Designing a minibinder for ATP phosphoribosyltransferase

A protein surface that mixes oily side chains, exposed backbone and charges poses an awkward chemical problem. Covering the oily parts releases water, but any polar group buried along the way needs a new partner. This site on ATP phosphoribosyltransferase from Exiguobacterium presented that mixture to an 83-residue helical minibinder. Nothing was measured in a lab: structures and outcomes alike were computed predictions.

Target sequence: MKVAVAKGRIEKAARQFFVERDLPVWPEKRGRELTVQAGNHEFIFVKGDDVYKYVMHGAADVGIVGGDILREKTPGVLEVVDLPFGRCRMAVCGPKVRRNGTKKLKVASKYPNIAISHFASKRQNVEVIALNGSVELAPLTGLADCIVDIVETGATLAANDLEEYETIFSINAKFITSETALAEQPDELKAWIRKLSQEENA

Starting binder: MSEEMEKLIDKINNQEFKSPEEVLEITFEGVDFLKKHPEVSFEFISRLIKSKRKHIGLSMIDEVEDNLSEEQMKELYELALKQ

The two are predicted to dock like this:
Amino acid sequence: MKVAVAKGRIEKAARQFFVERDLPVWPEKRGRELTVQAGNHEFIFVKGDDVYKYVMHGAADVGIVGGDILREKTPGVLEVVDLPFGRCRMAVCGPKVRRNGTKKLKVASKYPNIAISHFASKRQNVEVIALNGSVELAPLTGLADCIVDIVETGATLAANDLEEYETIFSINAKFITSETALAEQPDELKAWIRKLSQEENA
Amino acid sequence: MSEEMEKLIDKINNQEFKSPEEVLEITFEGVDFLKKHPEVSFEFISRLIKSKRKHIGLSMIDEVEDNLSEEQMKELYELALKQ
């Protein structure tokens, strides 16, 4: 089975979880290699933003990626397991001294679709400014009034004199596949899903 | 390497910003540098946090978290709170 794994925090948590669930794993210190062979399995380590692309285009059979990426991109993949790691939340955040006005809010985010959808659901007219990252600079420089970003511990917010205004939704890692992979390898894929879905040792 | 790092830190510290966009542009120039030279990420960001460009340094942490340990990230945030 070819497995696309989001590099960084997801990769580290996924390895530990795969050990606990008696699934094939890669070396703890894999270096700079993009791929690792483990028996009949291949692990492909890519940026989180690219995991779903590998699955969609058949370069991987399955993927492990943050729920934030899937909510923003809404790709044509199957989310088959909610994984008990990579936990954080999508939130509206901004300066501790909030703006009280009638002017149109400017919202900066690297998740523009999530931001648009959230404020539309509140029937609030906002201007969404899409950024590639470093979004906490937007309120500090005056580019935006607030941001939509992920929050785990709040350390980045605290360091920048920002606070969480409201939670939009909770995030966790997801195990994803394609319809093609599910049709081609049903027994092996089901076995993985069973091991990943066990309630013990959470 | 050390010379290229020093030049970029000096540029970040001494540039006059005419707009928020210029702050973001120099920030991503720094992020791109750290992606090419991951081994200097902790030192580079530490120096910015200790400078008048603290907020630029802080904004890089999440962009290069793959280059940093959890302990290093915690240390950078603690350093920022002291400034």

At the start, the binder's helix 2 lay against target Leu131, Leu137, Thr141 and Leu143. Helix 4 met the target loop at Gly133 and Ser134, while Tyr77 on helix 5 hydrogen-bonded to target Thr156. A script chose the substitutions, building each variant from the running best.

The first variant combined E21Y and D62S, and binding was predicted to be comparable. On binder helix 2, Tyr21 rested against target Leu143, which the glutamate had only grazed. On helix 4, Ser62 removed a negative charge near target Glu136 but found no lasting partner. Both changes looked chemically reasonable, yet the starting design remained the running best.

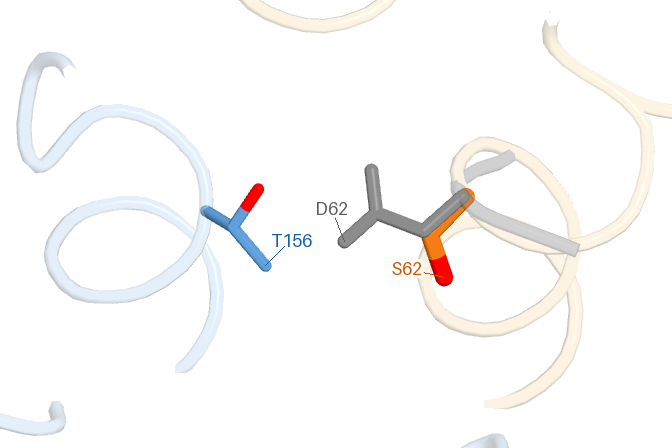
D62S near target Thr156, with the old side chain in gray, the new one in orange and the target in blue. These views use one predicted model apiece and draw its polar contacts as dashes; the text counts only contacts that most of the models share.

D62E and E70D were evaluated next, and the computed call was neutral. The longer binder Glu62 reached a hydrogen bond with target Thr156, but exchanged one acidic target neighbor, Glu136, for another, Asp149. Asp70 on binder helix 5 merely brushed target Lys12. Neither substitution was kept.

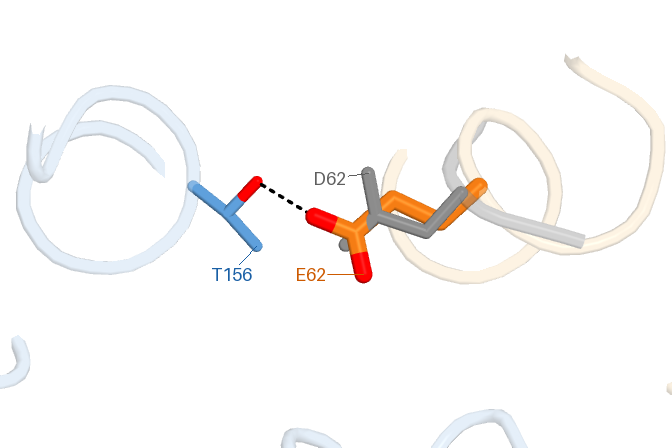
D62E on the binder, beside target Thr156.

Under L24F, S59A and D66W, predicted binding improved greatly. On binder helix 2, Phe24 kept the leucine's contacts with target Leu131 and Leu137 and extended to Ala138 and Leu143. On helix 4, Ala59 shed a hydroxyl while retaining its backbone hydrogen bond to target Ser134. Binder Trp66 lay against target Lys7 and Arg30, where the aspartate had hardly reached the surface. Fuller nonpolar burial was a plausible cause, though no single substitution could take the credit. This became the running best.

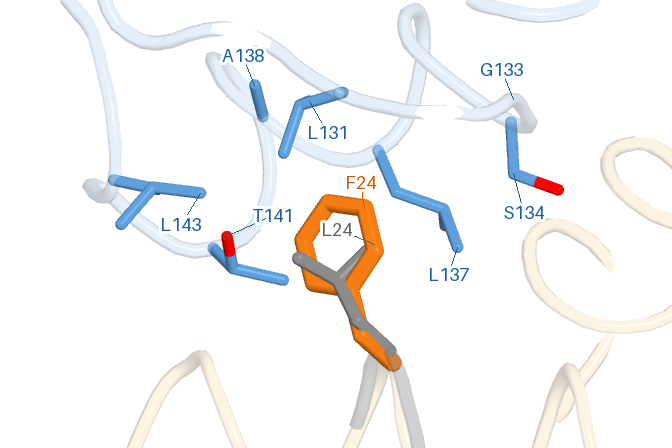
L24F among target Leu131, Gly133, Ser134, Leu137, Ala138, Thr141 and Leu143.

With N13L and W66D, binding was expected to stay about the same. Position 13 on binder helix 1 engaged the target in neither form. Restoring binder Asp66 replaced the tryptophan's packing with a salt bridge to target Lys7, suggesting that either chemistry could serve in this design. The running best kept Asn13 and Trp66.

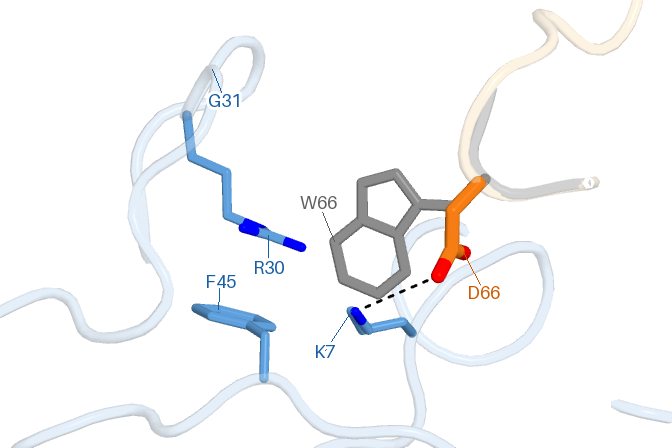
W66D with target Lys7, Arg30, Gly31 and Phe45.

For E21N and K54E, the computed call was strongly unfavorable. Binder Glu21 and Lys54, on helices 2 and 4, had only skimmed target Leu143 and Ala159, and their replacements held no steady contact. Binder His55 also lost its packing against target Asn160, although other packing was gained. These small shifts did not explain so large a drop, and the variant was discarded.

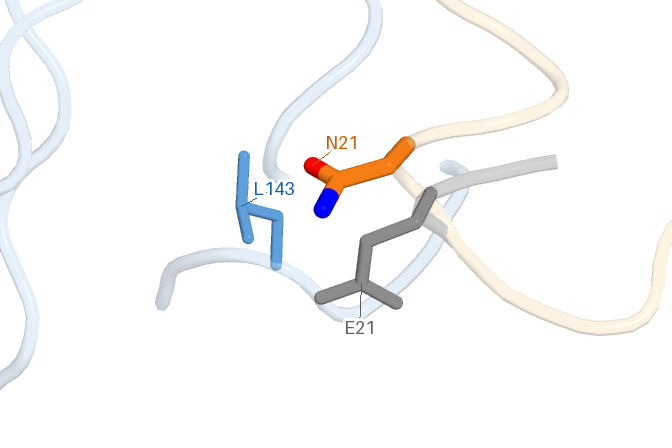
E21N on the binder, near target Leu143.

Modelled binding under P20A, E63K and L81A was severely impaired. Binder Pro20 had rested on target Thr141 and Leu143, binder Leu81 on target Ala158, and binder Glu63 had hydrogen-bonded to the backbone of target Ser134. Lysine cannot accept a hydrogen bond as glutamate does, and alanines offer less packing surface. Any of these might have mattered, but the variant could not be placed reliably on the target and was dropped.

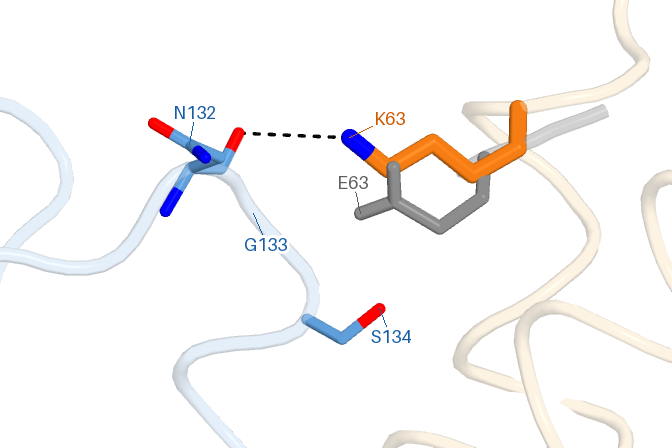
E63K beside target Asn132, Gly133 and Ser134.

With V31I and A80G, binding was predicted to be better. The larger Ile31 on binder helix 2 just reached target Ser134, while Gly80 on helix 5 gave up a faint contact with target Ala159. Binder Leu58 and Leu81 gained packing on target Asn160 and Ala159 respectively, and binder Phe28 lost its contact with target Ser134. The benefit may have come from a small resettling of the helices. Both substitutions entered the running best.

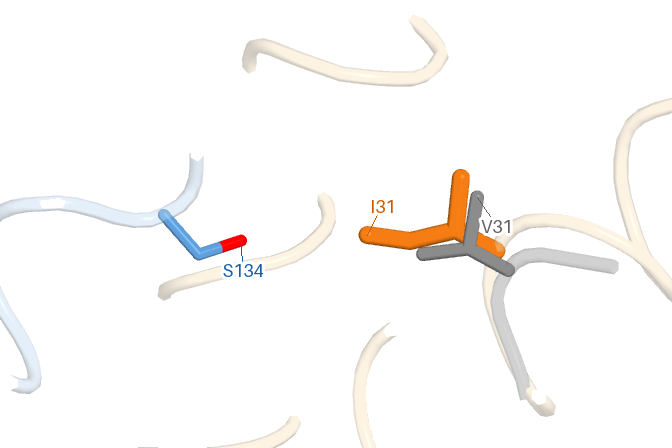
V31I on the binder, next to target Ser134.

A59D and Y77N were assessed together, and the prediction was strongly unfavorable. No dependable bound arrangement emerged, leaving only the earlier contacts as clues. Binder Ala59 had sat against target Ser134 and Leu137, where an aspartate would probably bury a charge near target Glu136. Binder Asn77 would lack the ring that had covered target Ala155 and Thr156. Neither was carried forward.

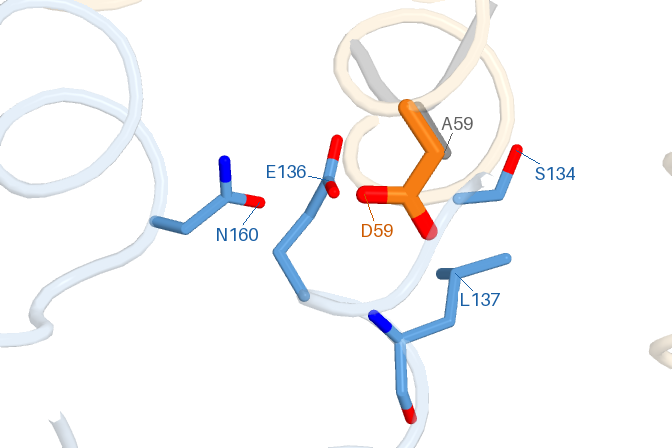
A59D laid onto the earlier design's pose, with target Ser134, Glu136, Leu137 and Asn160.

Under E6Q, F28Q and R47Q, predicted binding was impaired. Binder positions 6 and 47, on helices 1 and 3, had no lasting target contact before or after. Phe28 on helix 2 had covered target Gly133, a contact that glutamine lost. Glycine leaves its backbone open to a flat ring, so this loss seemed the likeliest cause. The running best was unchanged.

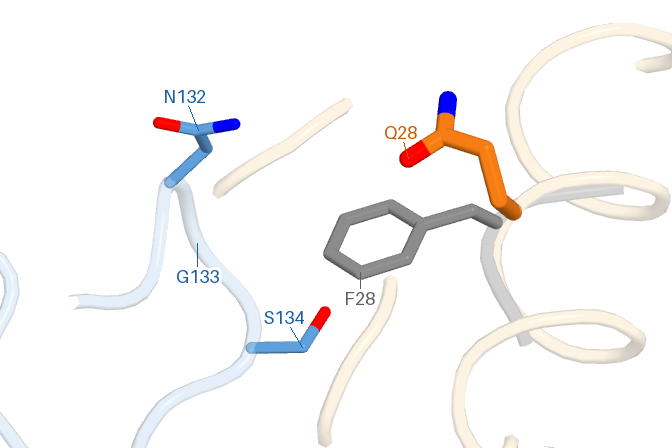
F28Q alongside target Asn132, Gly133 and Ser134.

When R47Q was paired with D62E, binding was expected to be comparable. Binder Asp62 by now hydrogen-bonded to target Thr156, and glutamate kept that bond while approaching the like charges of target Glu136 and Asp149. Binder Gln47 again found no partner, hinting that it had contributed little to the previous decline. The pair was not kept.

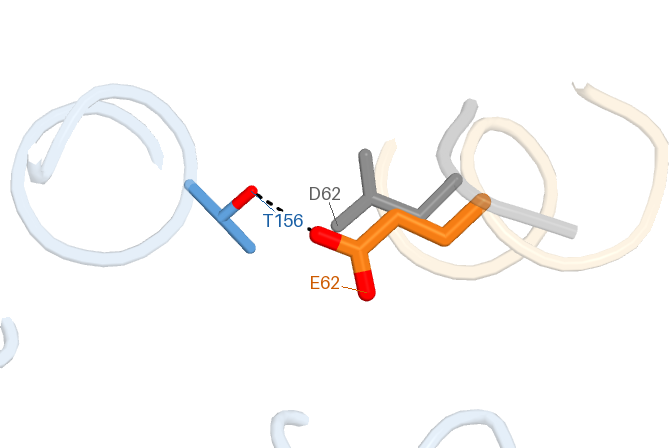
D62E shown with target Thr156.

F28Y and H55V drew a neutral call for predicted binding. Binder Tyr28 preserved an aromatic ring and hydrogen-bonded to the backbone of target Gly133. On binder helix 4, Val55 still touched target Leu140 but lost the histidine's packing and hydrogen bond with target Asn160. A gain may have offset a loss, or both changes may have been mild. The running best stood.

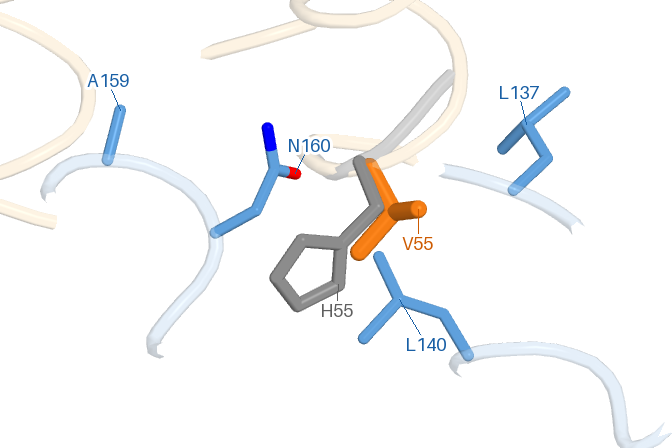
H55V amid target Leu137, Leu140, Ala159 and Asn160.

Modelled binding under F28D and H55R was greatly impaired. Binder Arg55 stayed against target Leu140 and formed a salt bridge with target Asp161. However, binder Asp28 lost the contact with target Gly133, and binder Leu58 slipped off target Asn160. As with glutamine, losing the ring at position 28 accompanied a decline, although the bulky arginine could have contributed. Both substitutions were set aside.

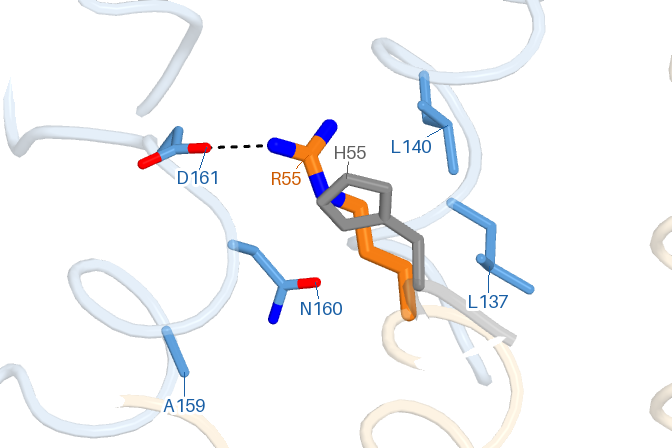
H55R with target Leu137, Leu140, Ala159, Asn160 and Asp161.

With Q15S and K35D, binding was predicted to be better. Lys35 on binder helix 2 had faced another positive charge, target Lys47, and aspartate turned that repulsion into a salt bridge. Binder Pro38 also settled against target Arg32, and binder Glu65 gained a hydrogen bond to the backbone of target Arg9. Position 15, in a binder loop, made no steady contact either way, so the charge reversal was the more plausible cause. Both joined the running best.

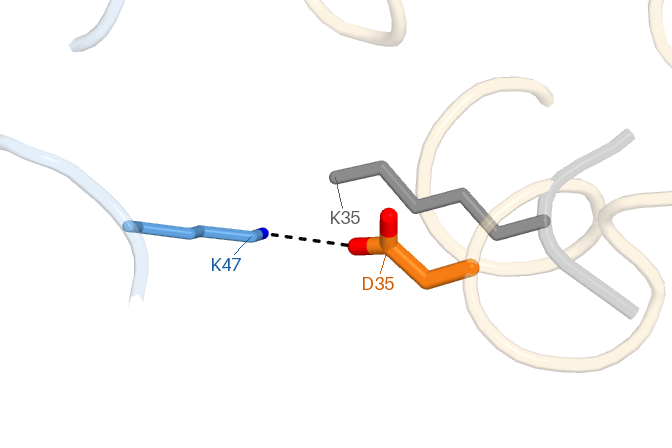
K35D on the binder, near target Lys47.

F24L and Y77E were evaluated together, and the computed call was unfavorable. Binder Leu24 still met target Leu131 and Leu137 but no longer reached Ser134, Ala138 or Leu143. Binder Glu77 stayed on target Ala155, while target Thr156 lost its hydrogen bonds to binder positions 77 and 62. Removing either ring could have accounted for the decline, and the running best retained both.

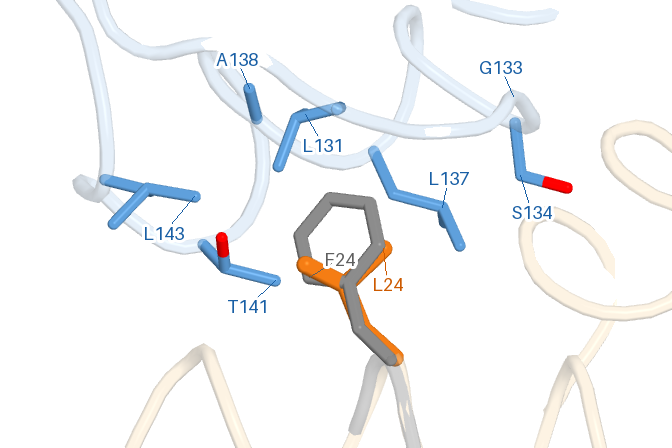
F24L among target Leu131, Gly133, Ser134, Leu137, Ala138, Thr141 and Leu143.

Under A59S and W66D, both returns to starting residues, predicted binding was sharply impaired. Binder Ser59 added a hydrogen bond to target Ser134, and binder Asp66 made one to the backbone of target Gly8. But target Lys47 lost both the tryptophan's packing and its salt bridge with binder Asp35, and binder Glu65 let go of target Arg9. Since W66D had been tolerated earlier, either the serine hydroxyl was costly to bury or the tryptophan may have mattered more once it lay against Lys47. The variant was rejected.

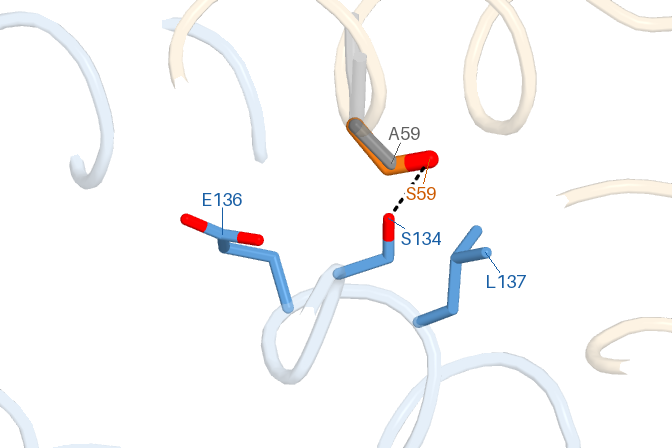
A59S beside target Ser134, Glu136 and Leu137.

With F24E and Y77F, binding was expected to be far poorer. The binder's position on the target became uncertain, so new contacts could not be read. Binder Glu24 would have brought a charge into the target's leucine-rich patch, while binder Phe77 lacked the hydroxyl for bonding to target Thr156. The charge seemed the harsher change, but the two were not separated, and neither was kept.

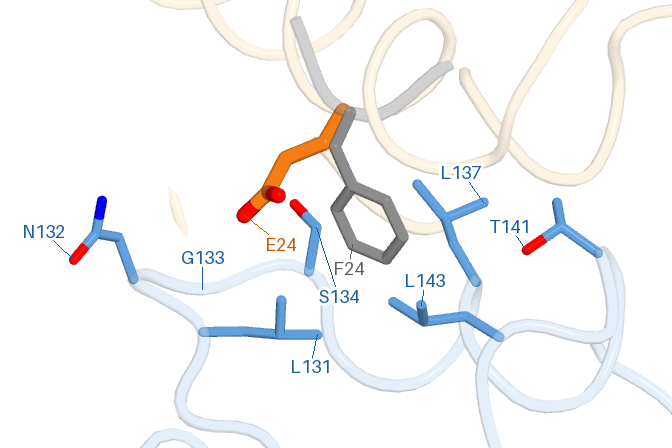
F24E with target Leu131, Asn132, Gly133, Ser134, Leu137, Thr141 and Leu143.

The best design overall carried Q15S, L24F, V31I, K35D, S59A, D66W and A80G. Its interface was modelled with confidence, and its predicted binding was far better than that of the start.

Final binder: MSEEMEKLIDKINNSEFKSPEEVFEITFEGIDFLDKHPEVSFEFISRLIKSKRKHIGLAMIDEVEWNLSEEQMKELYELGLKQ

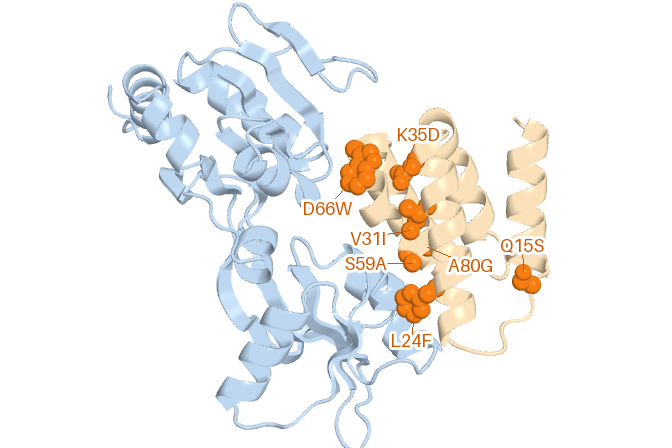
The final complex, with the target in pale blue, the binder in pale orange and side chains that differ from the start as orange spheres.

The predictions favored a nonpolar center on the binder: phenylalanine at 24 across target Leu131, Leu137, Ala138 and Leu143, flanked by binder Pro20, Val23 and Thr27. They also favored an aromatic ring at 28 by target Gly133, a small alanine at 59 against target Ser134 and Leu137, and tyrosine at 77 for both packing and hydrogen bonding at target Thr156. Binder Ile31 and Gly80 helped as a pair, perhaps indirectly.

Around that center, the favored design matched polar partners: binder Asp35 with target Lys47, binder Glu63 with the backbone of target Ser134, and binder Asp62 with target Thr156. Binder Trp66 lay along target Lys7 and Lys47, and positions 55 and 62 allowed some variation. The predictions argued against acidic residues at binder positions 24, 28 and 59, lysine at 35 or 63, and giving up aromatic packing just to add a hydrogen bond or salt bridge elsewhere. Because every variant carried several substitutions, each single-position preference remained an inference.